# A nanobody against a Desulfovibrio cation transporter

The target was a cation transporter from Desulfovibrio, possibly just one domain of the full protein.

Target sequence: MEMLSFARYVRSFIPGRVRVRHPALRKPAVASEARMRLEGMRGIQSVEVNTETGSALILYNAKELTQDELIAEGVVWARWLNTKG

The site centered on a helix running from Asp68 to Lys84, where nonpolar residues such as Ile71, Val75, Val76, Trp77 and Trp80 lay among the charges of Glu69, Glu73 and Arg79. Around it were Glu2, Met3, Glu33 and Arg37, also in helices, and loops carrying Arg42, Glu64 and Leu65. The binder was a nanobody of 118 residues, numbered here sequentially rather than by an antibody convention.

Starting design: QVQLVESGGGLVQAGGSLRLSCAASRSTIRINAMGWYRQAPGKQRELVADITRRGLAFYADSVKGRFTIARDNAKNTAYLQMNSLKPEDTAVYYCNAFTLENGAKYLWGQGTQVTVSS

Predicted starting complex, target first:
């Protein structure tokens, strides 16, 4: 049974600011790729990744990214991160 | 209920190409993400590629550079262009879709066979 959302990885969430934690983000190559790709996405204002904890703080423009778009992108990101183990 | 219809599979020689299509039939619902998984005999189903409505795409390492995923949001259809095919790409390819409309749901196609001969 697949997980319904990326919510299990979310540590905090308010409009414009989300913090997530995933073990794969402790790998520097994974963190670097994730940060670079997220920073290039429309609506993302900043990305900070802490490889010691595997957490990322993402600031985004809530007027440019709807909640549904954020959730859908989070689902795809979580699937990718799960392949990195 | 929405159904995913895959097409485009078949038999192809190594080095060849195929293009898979997946359409959400009889649906006006918003499909937030679409992708493909594949399963070879005796193996677990594995992610091949995903794409969101905004065009965020992810590829498994084994297919990166050879496969390209795209979608037509107006038609609720995704396409997987598979180039430089190898015998190890042989599998049943299943379309997957994710929608938030009427609650979070994952939808699966029935699969299409891709066979790559040496």

The nanobody's CDR2 loop met the target around Glu73 and Val76, while CDR3 reached Ile71, Val75 and the first few residues of the chain. Framework residues added salt bridges to the target's Glu33 and Lys84. Every structure and outcome described here was computed, not measured. Each round altered the working design, meaning the best one up to that point.

## Round 1: glutamate in place of Asp50

Benchmarked against the starting design, the variant with glutamate in place of Asp50 ranked far lower for predicted binding. In CDR2, the aspartate had rested against the target's Val76 and formed a salt bridge with Arg79. Glutamate carries the same charge one methylene farther out, which may have fitted this spot poorly. The variant could not be placed reliably on the target, and Asp50 stayed.

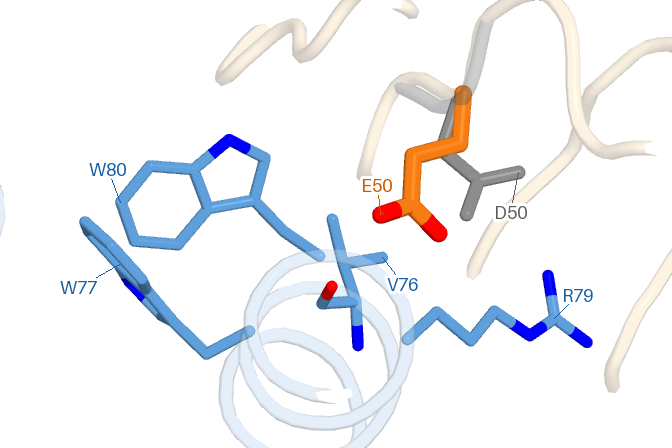
Glutamate (new, orange) in place of Asp50 (old, gray), overlaid on the earlier pose beside the target's Val76, Trp77, Arg79 and Trp80 (blue). Dashes in these pictures mark polar contacts in a single prediction; some don't hold up in repeat predictions, and the text doesn't count them.

## Round 2: serine in place of Asn32

With serine in place of Asn32, predicted binding weakened sharply. This CDR1 asparagine had only grazed the target's Asp68 and Ala72. Serine settled against Ala72, but in CDR2, Arg54 lost its packing on the target's Glu69 and Leu56 its packing on Glu73. The asparagine, which was kept, may have helped position the neighboring loop.

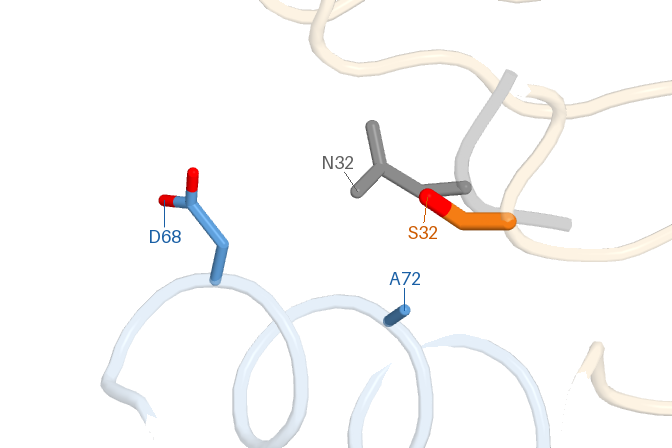
Serine in place of Asn32, near the target's Asp68 and Ala72.

## Round 3: isoleucine in place of Asn32

The predicted affinity conferred by isoleucine in place of Asn32 trailed far behind that of the working design. A branched hydrocarbon cannot make an amide's hydrogen bonds and might sit badly near the target's Asp68. No dependable pose emerged to test that reading, and the replacement was dropped.

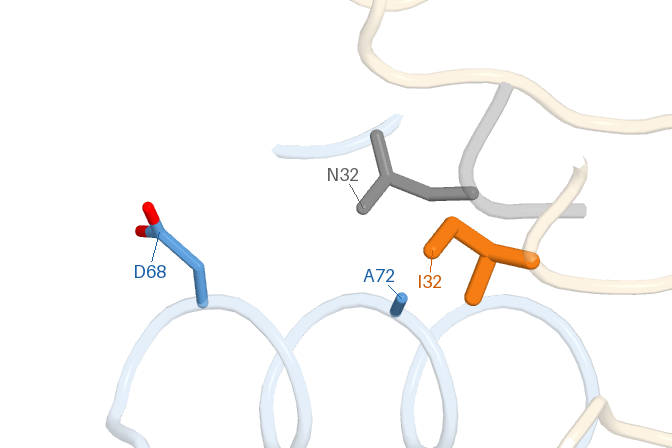
Isoleucine in place of Asn32, with the target's Asp68 and Ala72.

## Round 4: threonine in place of Ala57

Set against the working design, the variant with threonine in place of Ala57 ranked higher for predicted binding. Both residues hydrogen-bonded to the target's Arg37 through their backbone. The gains lay elsewhere: the binder's Leu56 now touched Val76, and its Tyr106 made a backbone hydrogen bond to Glu2. Threonine favors an extended backbone and may have steadied this part of CDR2. It was carried forward.

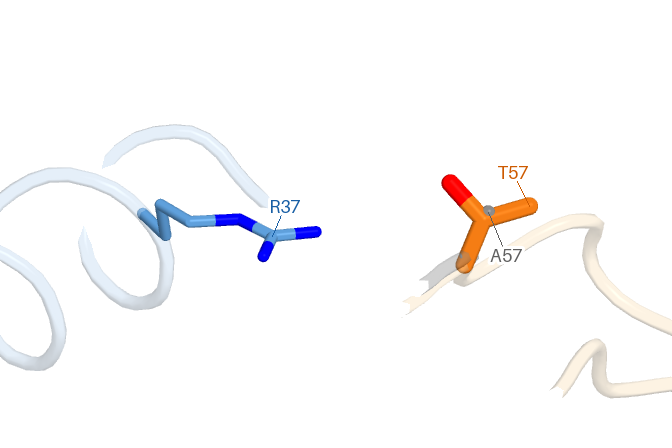
Threonine in place of Ala57, beside the target's Arg37.

## Round 5: methionine in place of Phe58

With methionine in place of Phe58, predicted binding improved. Old and new CDR2 side chains lay against the same target residues, Arg37, Val76, Trp77 and Trp80, and the binder's Tyr106 lost its backbone bond to Glu2. The contacts alone therefore did not explain the gain, though a flexible thioether may follow this largely nonpolar surface better than a rigid ring. Met58 joined the working design.

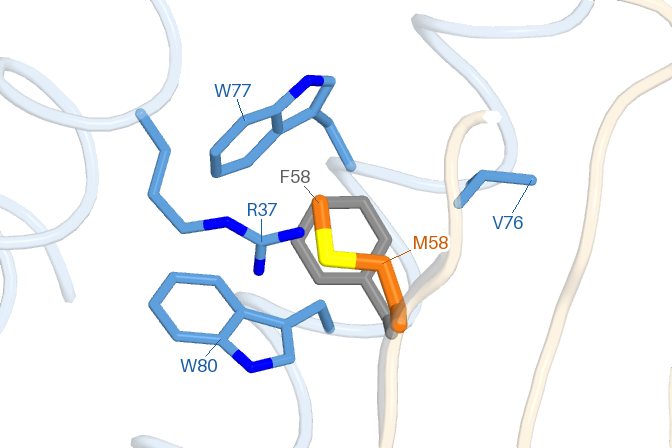
Methionine in place of Phe58, among the target's Arg37, Val76, Trp77 and Trp80.

## Round 6: asparagine in place of Thr28, Leu56 and Tyr106, lysine in place of Arg30

The predicted affinity conferred by asparagine in place of Thr28, Leu56 and Tyr106, together with lysine in place of Arg30, exceeded that of the working design. CDR1 positions 28 and 30 made no lasting target contact before or after. Leu56 had lain against the target's Met41, Glu73, Val76 and Trp77, whereas Asn56 engaged only Glu73, with a hydrogen bond. In CDR3, Tyr106 had packed against the target's Glu2, Val75 and Arg79 and bonded to Ser5; Asn106 hydrogen-bonded to Glu2 and Arg79.

The binder's Arg54 also gained a salt bridge to the target's Glu69 and a bond to the backbone of its Glu64, while the binder's Tyr37 and Phe98 lost some packing. Polar partners plausibly suited these charged patches, but no single replacement could be credited. All four were kept.

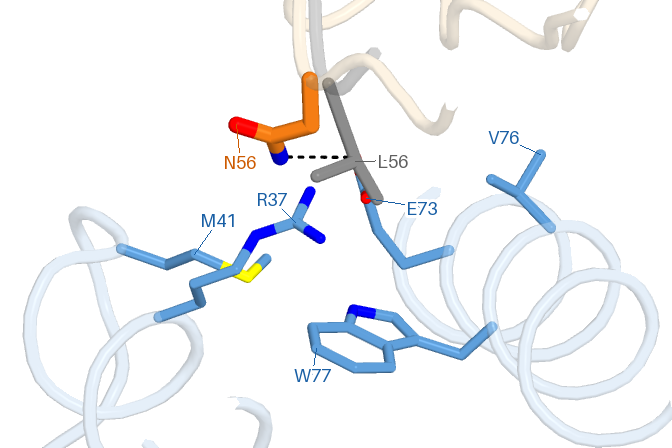
Asparagine in place of Leu56, with the target's Arg37, Met41, Glu73, Val76 and Trp77.

## Round 7: phenylalanine in place of Asn106

Compared with the working design, the variant with phenylalanine in place of Asn106 ranked about equally for predicted binding. The ring gave up the hydrogen bonds to the target's Glu2 and Arg79 but spread across those residues, Met3 and Val75. The packing lost by the binder's Tyr37 and Phe98 also returned. Surface contact apparently offset the missing bonds, and Asn106 remained.

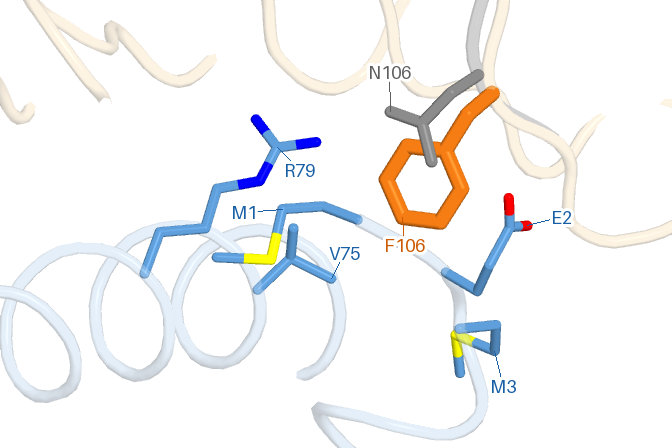
Phenylalanine in place of Asn106, near the target's Glu2, Met3, Val75 and Arg79.

## Round 8: glutamate in place of Asp50

With glutamate in place of Asp50, now on the updated working design, predicted binding weakened. Glutamate kept the contact with the target's Val76 and the salt bridge to Arg79, and also packed against that arginine. However, the binder's framework Tyr37 lost its hydrogen bond to Arg79, and Phe98 left the target's Ile71. The longer side chain probably disturbed the arrangement around the arginine, so aspartate was retained.

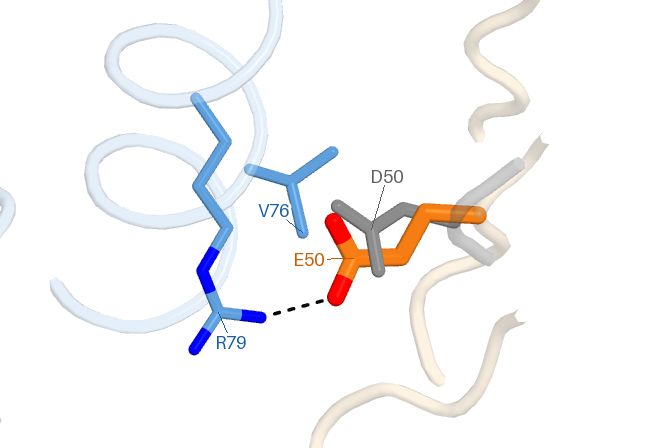
Glutamate in place of Asp50, beside the target's Val76 and Arg79.

## Round 9: histidine in place of Asn32

The predicted affinity conferred by histidine in place of Asn32 roughly equaled that of the working design. Like asparagine, it merely brushed the target's Asp68 and Ala72. Histidine can mimic an amide's hydrogen bonding at a similar reach, which may explain why it was tolerated when serine and isoleucine had not been in the starting design. Asn32 stayed.

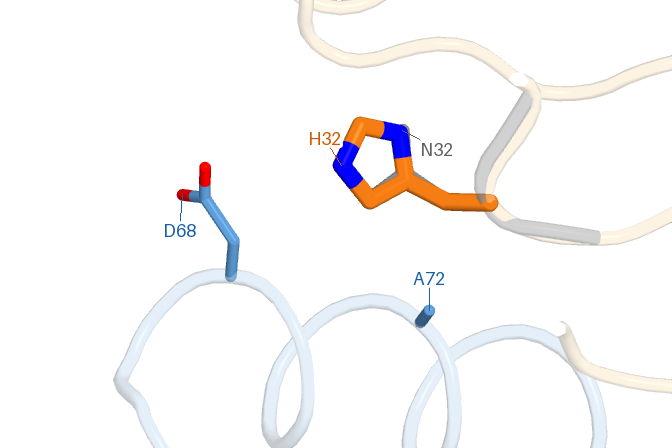
Histidine in place of Asn32, near the target's Asp68 and Ala72.

## Round 10: glutamate in place of Asp50, aspartate in place of Thr57, tryptophan in place of Phe98, phenylalanine in place of Leu100

Benchmarked against the working design, the variant with glutamate in place of Asp50, aspartate in place of Thr57, tryptophan in place of Phe98 and phenylalanine in place of Leu100 ranked far lower for predicted binding. In CDR3, Trp98 traded the target's Ile71 for Glu2 and Ala72, and Phe100 added Met3 and Ala72 to the leucine's contacts.

Glu50 kept its salt bridge, but position 57 lost its backbone bond to the target's Arg37, and the binder's Tyr37, Leu47 and Met58 all lost contacts. The larger rings may have shifted the nanobody, although Glu50 was already unfavorable alone. None was kept.

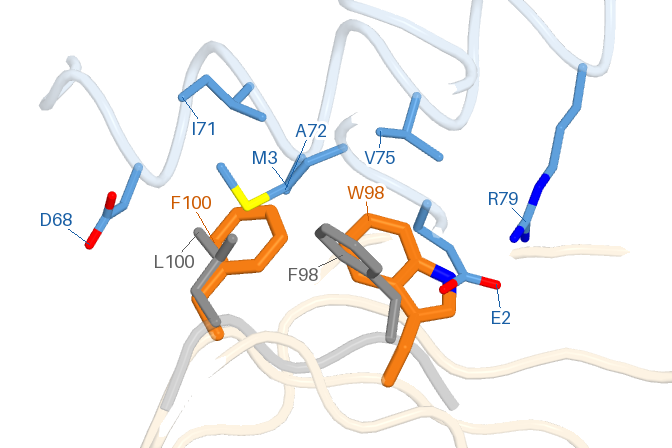
Tryptophan in place of Phe98 and phenylalanine in place of Leu100, with the target's Glu2, Met3, Asp68, Ile71, Ala72 and Val75.

## Round 11: glutamate in place of Thr57

With glutamate in place of Thr57, predicted binding held steady. The backbone hydrogen bond to the target's Arg37 persisted, and the new carboxylate formed no salt bridge. The side chain seemed to have little direct role at the interface, and Thr57 remained.

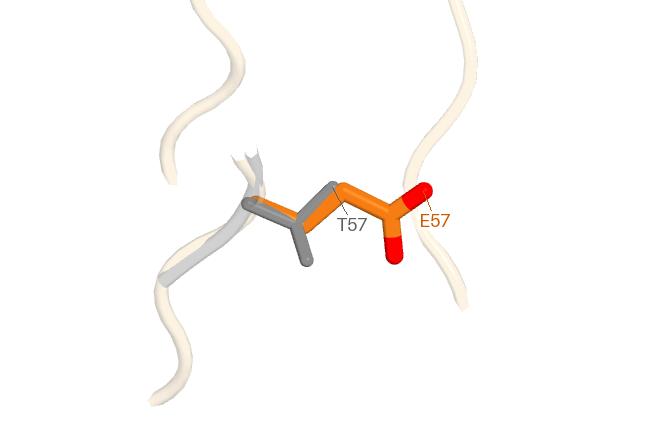
Glutamate in place of Thr57, with no target residue close enough to be drawn.

## Round 12: phenylalanine in place of Asn56

The predicted affinity conferred by phenylalanine in place of Asn56 fell far short of that of the working design. The ring covered the target's Met41, Glu73, Val76 and Trp77, much as leucine once had, but could not hydrogen-bond to Glu73. The binder's Arg54 also lost its links to the target's Glu64 and Glu69. Added nonpolar contact seemed a poor exchange for this polar network, and Asn56 was retained.

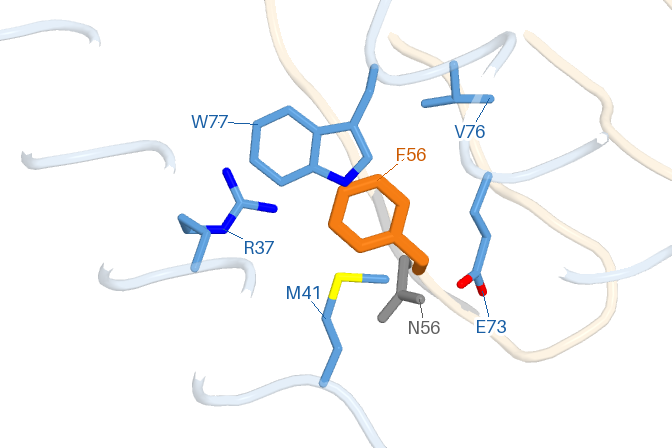
Phenylalanine in place of Asn56, with the target's Met41, Glu73, Val76 and Trp77.

## Round 13: leucine in place of Phe98

Set against the working design, the variant with leucine in place of Phe98 ranked about the same for predicted binding. Leucine kept the target's Val75 and exchanged Ile71 for Ala72, while the binder's Asn106 lost its bond to Glu2. This nonpolar patch apparently did not require a ring. With nothing gained, Phe98 stayed.

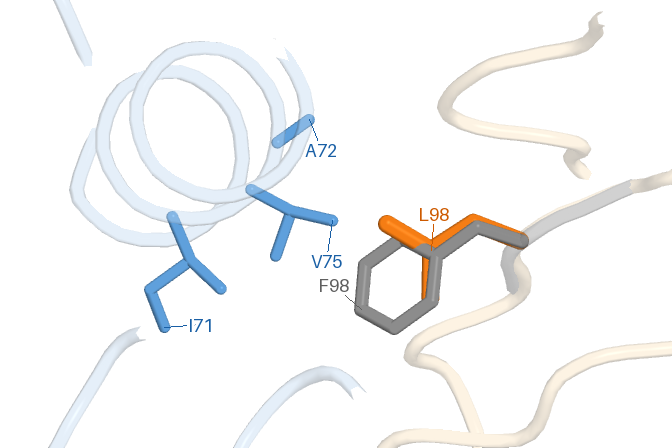
Leucine in place of Phe98, against the target's Ile71, Ala72 and Val75.

## Round 14: lysine in place of Thr52

With lysine in place of Thr52, predicted binding weakened greatly. This CDR2 threonine had hydrogen-bonded to the target's Glu73 while nestling against Val76. A positive charge might seem to suit the glutamate, but lysine was probably too long for the space. No trustworthy pose was found, and the replacement was discarded.

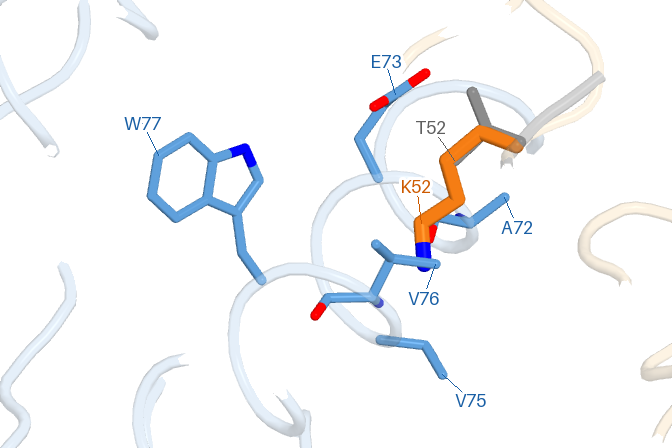
Lysine in place of Thr52, overlaid on the earlier pose near the target's Ala72, Glu73, Val76 and Trp77.

## Round 15: leucine in place of Ala33, glycine in place of Asp50, tyrosine in place of Arg54 and Leu100

The predicted affinity conferred by leucine in place of Ala33, glycine in place of Asp50 and tyrosine in place of both Arg54 and Leu100 lagged far behind that of the working design. The set removed Asp50's salt bridge to the target's Arg79 and Arg54's to Glu69 and Glu73. It also added bulk where Ala33 had skimmed the target's Val76 and Leu100 had met Asp68 and Ile71. Losing the charge pairs was a plausible cause, but the pose was too uncertain to apportion blame. All four were dropped.

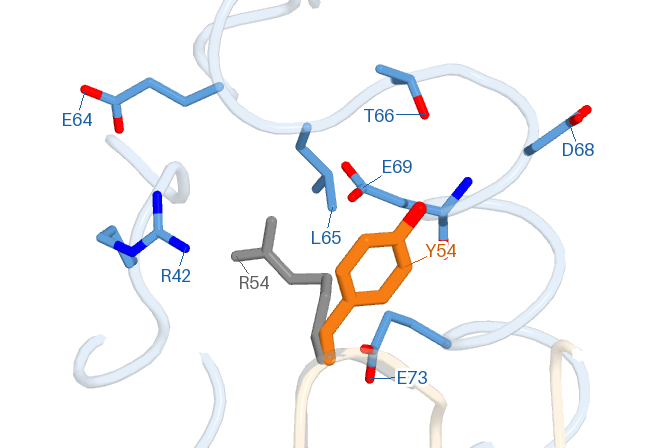
Tyrosine in place of Arg54, overlaid on the earlier pose near the target's Arg42, Glu64, Leu65, Glu69 and Glu73.

## Round 16: serine in place of Thr52, phenylalanine in place of Asn56, isoleucine in place of Met58, tyrosine in place of Asn106

Compared with the working design, the variant with serine in place of Thr52, phenylalanine in place of Asn56, isoleucine in place of Met58 and tyrosine in place of Asn106 ranked far lower for predicted binding. Ser52 still bonded to the target's Glu73, but Phe56 left it for Arg37, Leu38, Trp77 and Trp80. Ile58 lost the target's Arg37 and Trp77 and touched Arg79, which Tyr106 and the framework's Tyr37 and Leu47 no longer engaged. Phe56 had been costly alone and probably contributed. The set was rejected.

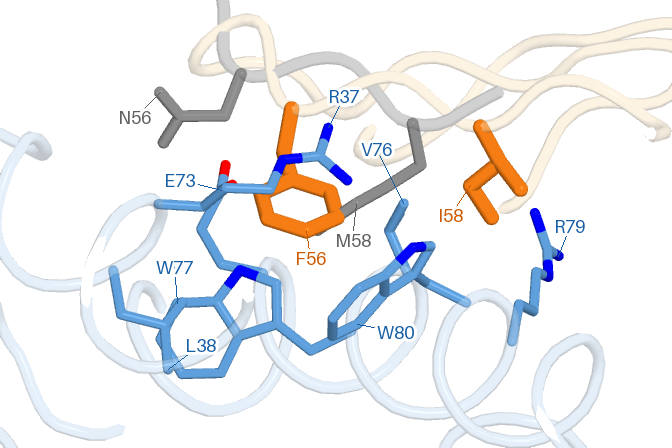
Phenylalanine in place of Asn56 and isoleucine in place of Met58, with the target's Arg37, Glu73, Val76, Trp77, Arg79 and Trp80.

## Round 17: serine in place of Ala104

With serine in place of Ala104, predicted binding was essentially unchanged. The CDR3 alanine had leaned on the target's Met3, whereas serine hydrogen-bonded to that residue's backbone. The binder's Asn106 lost its bond to Glu2, perhaps cancelling any benefit, and Ala104 remained.

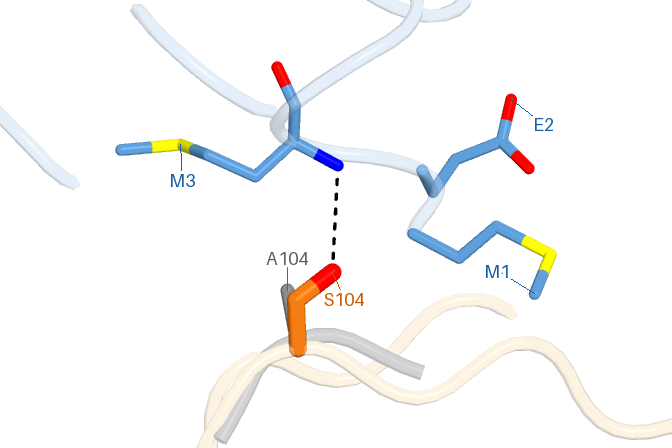
Serine in place of Ala104, beside the target's Met1, Glu2 and Met3.

## Round 18: serine in place of Asn32 and Asn56, leucine in place of Asp50, glutamate in place of Tyr59

The predicted affinity conferred by serine in place of Asn32 and Asn56, leucine in place of Asp50 and glutamate in place of Tyr59 trailed that of the working design by a wide margin. Leu50 touched the target's Val76 and Arg79 but offered no counter-charge, and the binder's Tyr37 lost its bond to Arg79. Ser56 still bonded to the target's Glu73, Ser32 just reached Ala72, and Glu59 lost the tyrosine's faint contact with Trp80. The missing salt bridge and Ser32, unfavorable earlier, were both suspects. Nothing was carried forward.

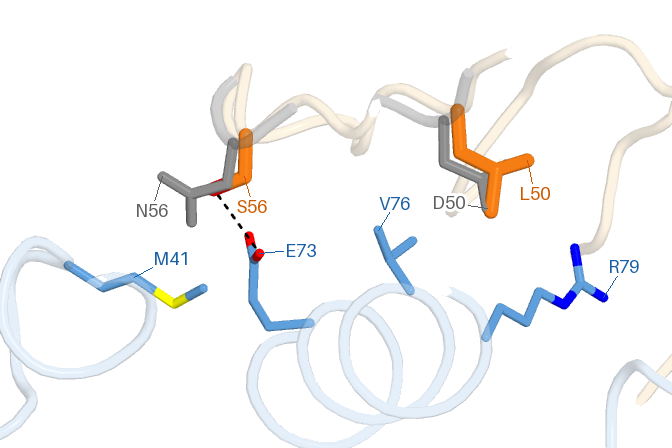
Serine in place of Asn56 and leucine in place of Asp50, with the target's Met41, Glu73, Val76 and Arg79.

## Round 19: serine in place of Asn106

Benchmarked against the working design, the variant with serine in place of Asn106 ranked about equally for predicted binding. The hydroxyl reproduced the amide's hydrogen bonds to the target's Glu2 and Arg79, suggesting that either small polar group could serve. Asn106 stayed.

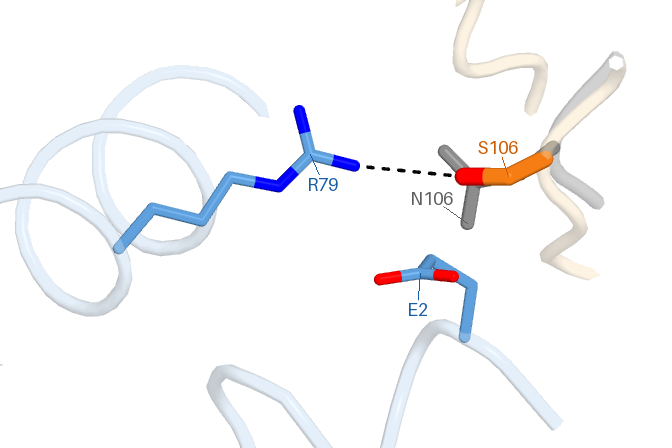
Serine in place of Asn106, with the target's Glu2 and Arg79.

## The resulting design

The best design overall was the one from round 6, carrying Asn28, Lys30, Asn56, Thr57, Met58 and Asn106. It ranked far above the starting design for predicted binding, and its interface was modelled with confidence.

Final design: QVQLVESGGGLVQAGGSLRLSCAASRSNIKINAMGWYRQAPGKQRELVADITRRGNTMYADSVKGRFTIARDNAKNTAYLQMNSLKPEDTAVYYCNAFTLENGAKNLWGQGTQVTVSS

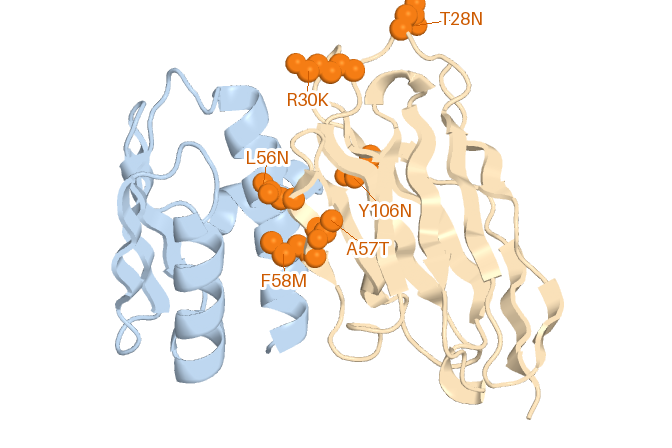
The final complex, with the target in pale blue, the binder in pale orange and side chains differing from the start as orange spheres.

## What this target wants from a binder

The predictions favored polar partners of the right length for the charges on the main helix. The target's Arg79 was met by the binder's Asp50, supported by hydrogen bonds from Tyr37, Asn96 and Asn106. Its Glu73 was met by the binder's Thr52, Arg54 and Asn56, with Arg54 also pairing with Glu69.

The nonpolar patches suited moderately sized hydrophobic residues: methionine at binder position 58 against the target's Val76, Trp77 and Trp80, phenylalanine or leucine at 98 against Val75, and leucine at 100 against Ile71. Binder position 57 bonded through its backbone, with threonine favored over alanine and glutamate about as good. Positions 104 and 106 tolerated the single replacements tried.

The predictions argued against lengthening the binder's Asp50, placing lysine at 52 or phenylalanine at 56, and exchanging Asn32 for serine or isoleucine, despite its slight contact. They gave no reward for touching more of the target when the polar network around its Glu73 and Arg79 suffered.